The target was a bacterial copper-sensing transcriptional repressor of the CsoR family. Its site was a mostly helical surface, where charged side chains lay beside small and nonpolar ones. The binder was an antibody Fv.

Target sequence: MRFTKEIDRLKRVEGQARGVIRMMEDERYCVDILQQISAMEAALRATRTRVLAIHAQACVAEAIESGDKEAQRVKFAELAELFGKMGH

Starting Fv: VH: EVQLVESGGGLVQPGGSLRLSCAASGFTVSDYYIHWVRQAPGQGLEWVAYINLKDDSTSYADSVKGRFTISADTSKNTAYLQMNSLRAEDTAVYYCARELIDEPVGMFLYALDYWGQGTLVTVSS VL: DIQMTQSPSSLSASVGDRVTITCRASQSAINQLAWYQQKPGKAPKLLIYSATTLQSGVPSRFSGSRSGTDFTLTISSLQPEDFATYYCQQFDFLDLSFTFGQGTKVEIK

Numbering runs sequentially along each chain, rather than by an antibody scheme. Binder residues are marked VH or VL, and unmarked residues belong to the target. All structures and binding outcomes here were computed, not measured.

At the start, VH E99 formed a salt bridge with R12, which was flanked by the rings of VH Y33, VH Y110 and VL F91. CDR-H3 extended across Q16, G19 and M23 to R28, while CDR-L3 lay against K5, D8, R9 and A43.

## Step 1: Charges in CDR-H3

VH P104E+G106K+M107E was predicted to impair recognition severely. VH M107 had rested against Q16, G19, M23 and Q36, whereas the other two positions had contributed little contact. The variant could not be placed reliably on the target, so the loss could not be traced to any one new charge.

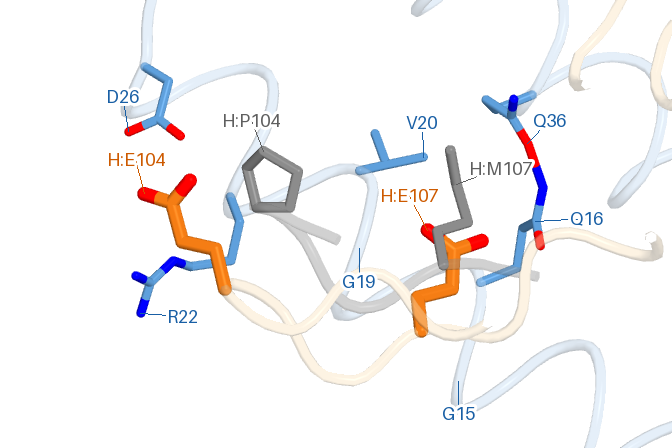
VH M107E and P104E near Q16, G19, R22 and D26, with old side chains gray, new ones orange and target residues blue. In every panel, a dashed line is a polar contact in that particular model; some don't hold up in repeat predictions, and the text doesn't count them.

## Step 2: Around R12

VH Y33S+E99S with VL F91Y was modelled as a far looser binder than the starting design. All three original residues had contacted R12, and no dependable binding arrangement emerged without them. Serine offers neither a ring to lie against arginine nor a charge to balance it, which may explain the result.

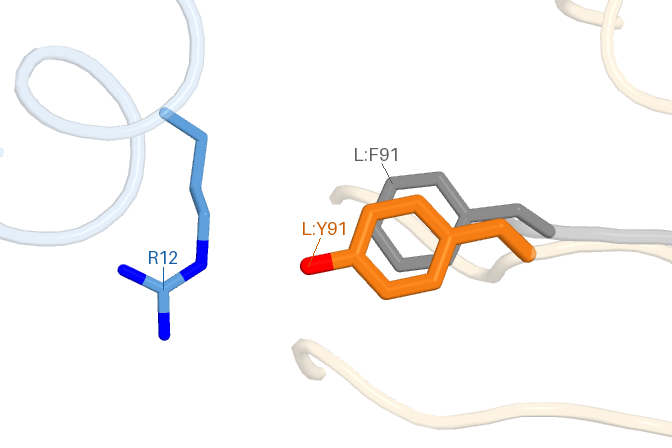
VL F91Y beside R12.

## Step 3: Three loops

The binder with VH M107E and VL I30S+F93L was expected to bind less tightly. VH E107 kept only G19 of the methionine's partners, and VL L93 met R12, V13 and A43 without the former backbone hydrogen bond to R9. VL S30 made only glancing contacts. The whole binder shifted, and VH D102 traded its R28 salt bridge for one with R22, obscuring individual effects.

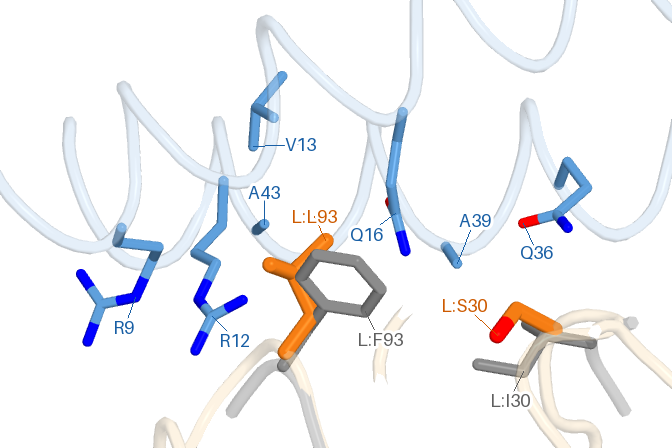
VL F93L and I30S near R12, V13, A39 and A43, with the old binder overlaid on the new pose.

## Step 4: CDR-H2 and CDR-L3

VH Y50I with VL D95Y+L96F made no appreciable predicted difference. VH 50 and VL 95 stayed peripheral. VL F96 kept R9 and exchanged K5 and D8 for R12, while VL F91 lost R12, so one ring may have stood in for another.

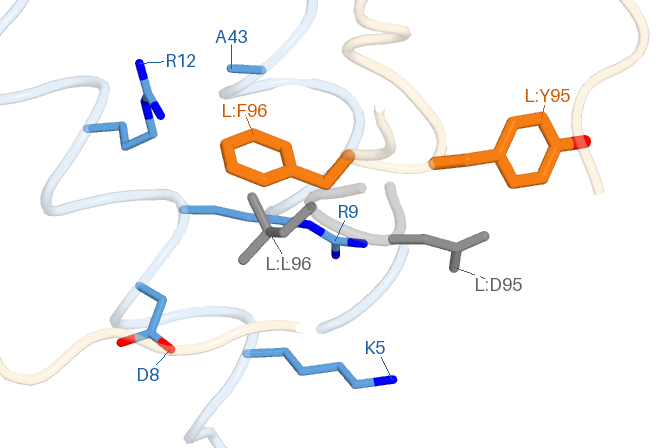
VL L96F and D95Y near K5, D8, R9 and R12.

## Step 5: Both CDR3 loops

With VH G106K+Y110G and VL L94V, modelled recognition improved, and this became the best design so far. VL V94 kept the backbone hydrogen bond to R9 but moved from R50 to A42 and A46, small nonpolar partners for a compact side chain. VH K106 only brushed R22, and VH G110 gave up the tyrosine's contacts with R12 and Q16.

VL F93 picked up both of those residues and V13, though it lost its own bond to R9. Removing the tyrosine may have made room for it, but no substitution was tested alone.

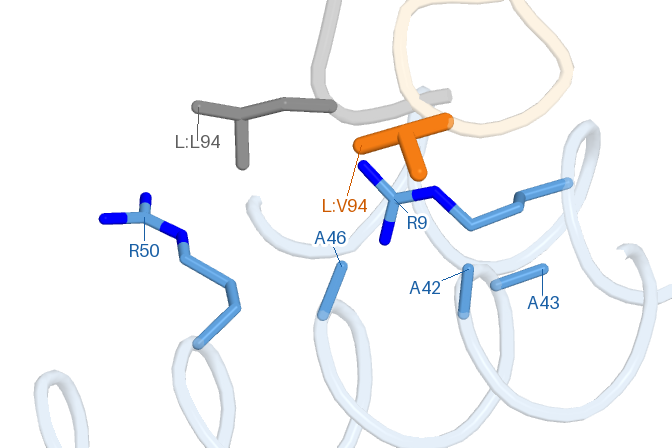
VL L94V among R9, A42, A43, A46 and R50.

## Step 6: VH 50 and 99

In the model, VH Y50R+E99S greatly weakened recognition. It removed the acid paired with R12 and put a positive charge at a position that had grazed that arginine. Repulsion was a plausible cause, although the resulting complex was too uncertain to inspect.

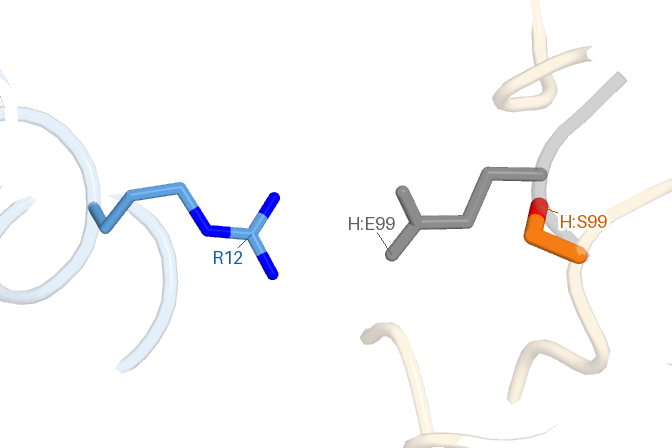
VH E99S beside R12.

## Step 7: VH 50, VL 91 and VL 96

VH Y50H with VL F91D+L96M was predicted to bind more loosely than the best design so far. VL D91 replaced ring contact with a salt bridge to R12, but VL M96 lost K5 and D8, VL F93 lost V13, and VH H50 had no lasting partner. With VH E99 already there, a second acid perhaps added too little to compensate.

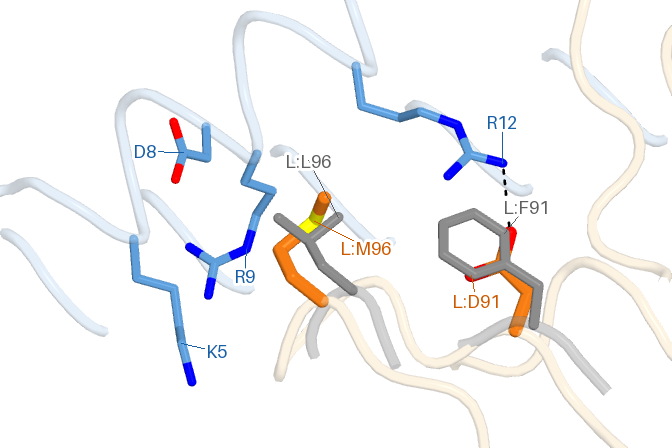
VL L96M and F91D near K5, D8, R9 and R12.

## Step 8: VH 33, VL 91 and VL 95

The binder with VH Y33V and VL F91H+D95S was expected to hold the target less firmly. VL H91 still met R12 and VL S95 still skimmed K5, but the short VH V33 no longer reached R12. VL F93 also lost V13 and A43, and VL L96 lost R12, suggesting a looser fit around the arginine.

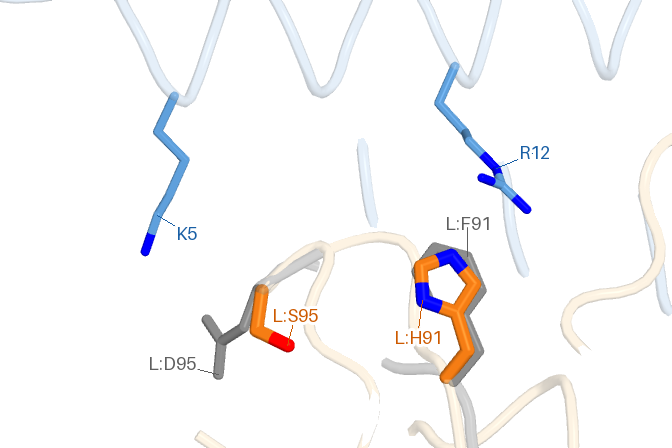
VL F91H and D95S with R12 and K5.

## Step 9: VH 33 and VL 96

The computed effect of VH Y33F with VL L96P was detrimental. VH F33 preserved the ring contact with R12. VL P96 kept only R9, where leucine had also covered K5, D8 and R12. Proline's short reach and constrained backbone offered one explanation, though the missing tyrosine hydroxyl could also have mattered.

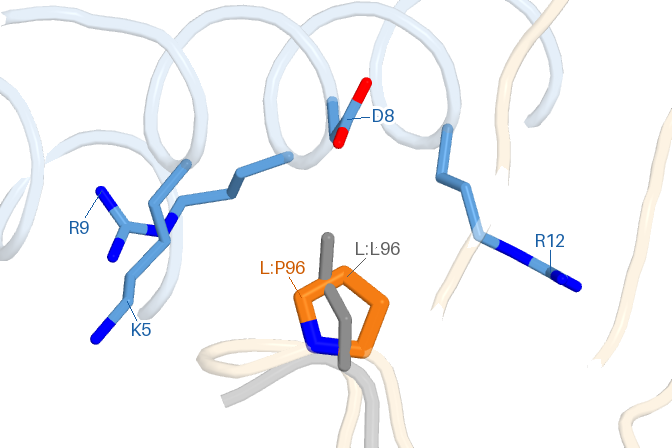
VL L96P near K5, D8, R9 and R12.

## Step 10: VH 55 and 108

For VH D55N+F108I, predicted recognition was poorer. VH D55 had lain against K11 and shared a backbone hydrogen bond with it, while the neutral asparagine hardly reached it. VH I108 made closer contact with R12, but VL L96 lost it. An acid probably suited the lysine better than an amide.

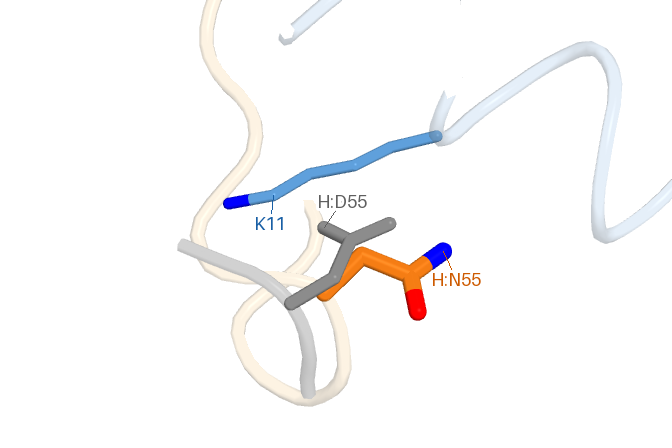
VH D55N beside K11.

## Step 11: Polar side chains

According to the model, VH Y33S+M107N with VL V94D sharply impaired recognition. VH N107 hydrogen-bonded to Q36 and the Q16 backbone but lost M23. VH S33 left R12, and VL D94 kept the R9 backbone bond while losing A42 and A46. VL F93 regained its R9 bond but lost V13 and Q16. The new hydrogen bonds apparently could not make up for so much lost packing.

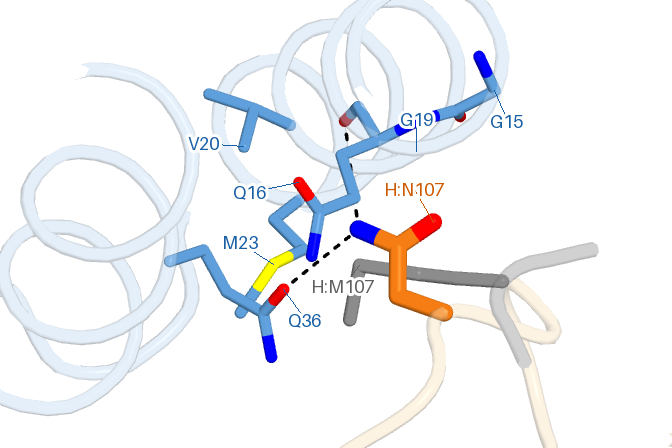
VH M107N among Q16, G19, M23 and Q36.

## Step 12: Within CDR-L3

The computed binding of VL F93Y+D95S was on a par with that of the best design so far. VL Y93 kept R12, Q16 and A39 but lost V13 and A43, and VL S95 remained marginal. VL L96 lost R12 as VH Y50 gained it, so the changes may have balanced.

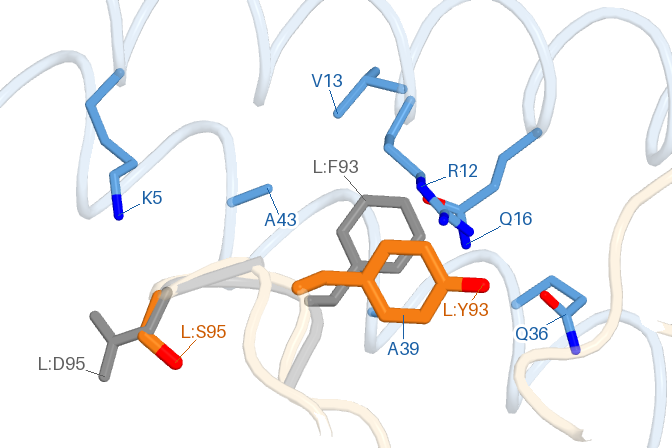
VL F93Y and D95S near K5, R12, V13, Q16 and A43.

## Step 13: The rim

The binder with VH Y50V+P104V and VL N31D was expected to bind about equally well. VH V50 lost a faint contact with R12, and VH V104 stayed at the fringe of D26 and R28. VL D31 settled against Q35 and A39, while VL L96 lost K5. These outer positions seemed tolerant of such changes.

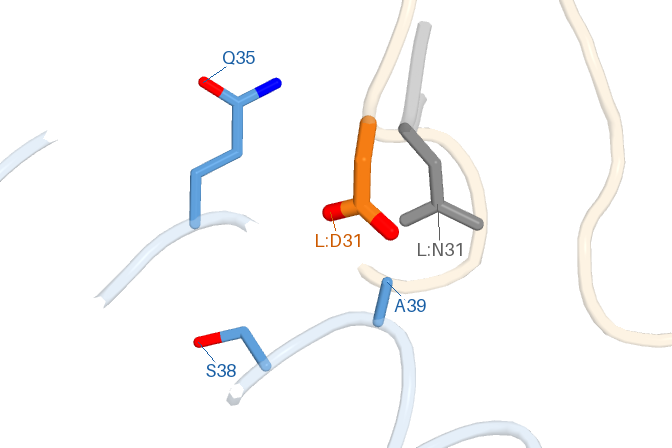
VL N31D near Q35, S38 and A39.

## Step 14: VH 99 and 108

VH E99D+F108Y proved unfavorable in the prediction. VH Y108 grazed R12 and Q16 as phenylalanine had, but VH D99 formed no salt bridge, and VL L96 lost R12. Aspartate carries the same charge on a chain one carbon shorter, so reach probably mattered as well as charge.

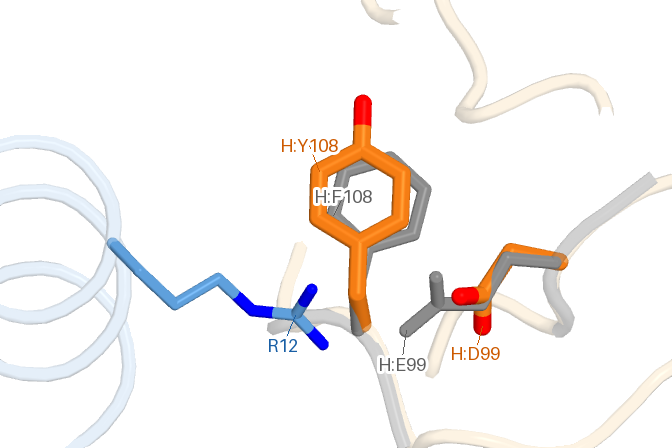
VH F108Y and E99D beside R12.

## Step 15: VH 104 and VL 93

With VH P104E and VL F93L, modelled recognition improved, giving a new best design so far. VH E104 formed a salt bridge with R28, despite lying near the like-charged D26. VL L93 dropped Q16 and added M40 while keeping R12, V13, A39 and A43, a largely nonpolar patch suited to leucine. VL V94 lost A46.

Either substitution could have driven the gain. Each had appeared in an unfavorable combination, in steps 1 and 3, so a group's result need not apply to every member.

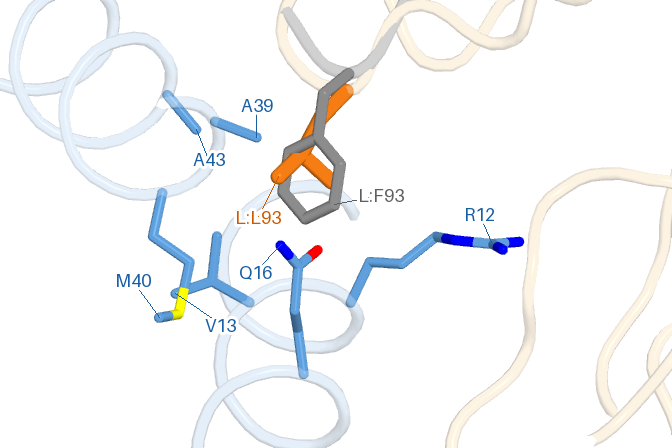
VL F93L among R12, V13, Q16, A39, M40 and A43.

## Step 16: VH 54 and 107

VH K54G+M107E probably left recognition intact, according to the model. VH 54 had no lasting partner in either form. VH E107 lay against G15 and Q16, giving up G19, M23 and Q36. Meanwhile VH Y33 and VH Y50 gained hydrogen bonds to D8, and VH D55 switched to a salt bridge with K11, possibly offsetting the loss.

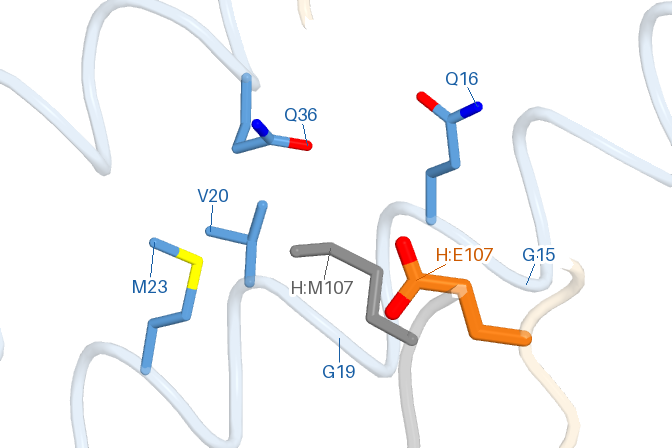
VH M107E near G15, Q16, G19, M23 and Q36.

## Step 17: VH 107 and 112

VH M107E+L112F was likewise predicted to match the best design so far. VH 112 stayed off the interface, and the same contact changes recurred. That pointed to the shared glutamate as their cause, and suggested that the methionine was replaceable in this background.

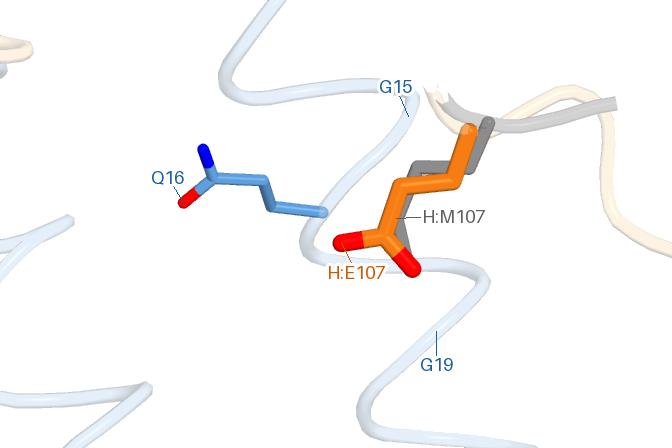
VH M107E near G15, Q16 and G19, with the old binder overlaid on the new pose.

## The final design

The best design overall came from step 15, carrying VH P104E+G106K+Y110G and VL F93L+L94V. It was predicted to bind far better than the start, with moderate confidence in the interface.

Final Fv: VH: EVQLVESGGGLVQPGGSLRLSCAASGFTVSDYYIHWVRQAPGQGLEWVAYINLKDDSTSYADSVKGRFTISADTSKNTAYLQMNSLRAEDTAVYYCARELIDEEVKMFLGALDYWGQGTLVTVSS VL: DIQMTQSPSSLSASVGDRVTITCRASQSAINQLAWYQQKPGKAPKLLIYSATTLQSGVPSRFSGSRSGTDFTLTISSLQPEDFATYYCQQFDLVDLSFTFGQGTKVEIK

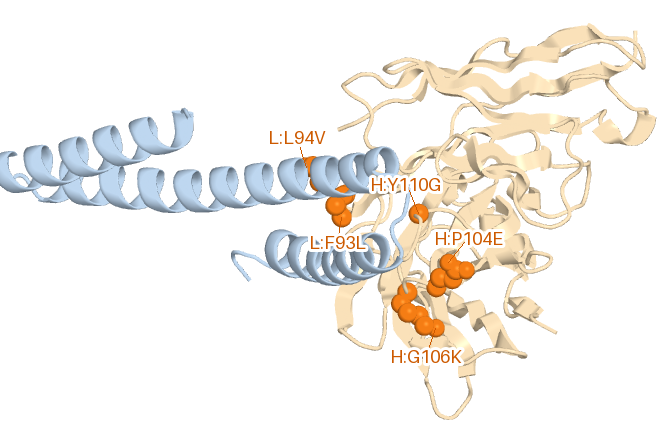
The final complex, with the target pale blue, the binder pale orange and changed side chains as orange spheres.

The predictions favored an interface centered on R12, with glutamate at VH 99, tyrosine at VH 33 and phenylalanine at VL 91. Every variant that altered one of these fared worse, although none did so in isolation. They also favored compact nonpolar side chains in CDR-L3: leucine at VL 93 against V13, A39, M40 and A43, valine at VL 94 against A42, and leucine or phenylalanine at VL 96 against R9 and R12.

Toward the edges, the favored design placed acids at VH 55 for K11 and at VH 102 and 104 for R28. VH V105 and VH M107 covered M23, though glutamate was tolerated at VH 107, and VH Y110 could be spared. The predictions argued against shortening or removing the acid facing R12, placing a positive charge beside it, putting proline at VL 96, or giving up packing at several positions for new polar contacts.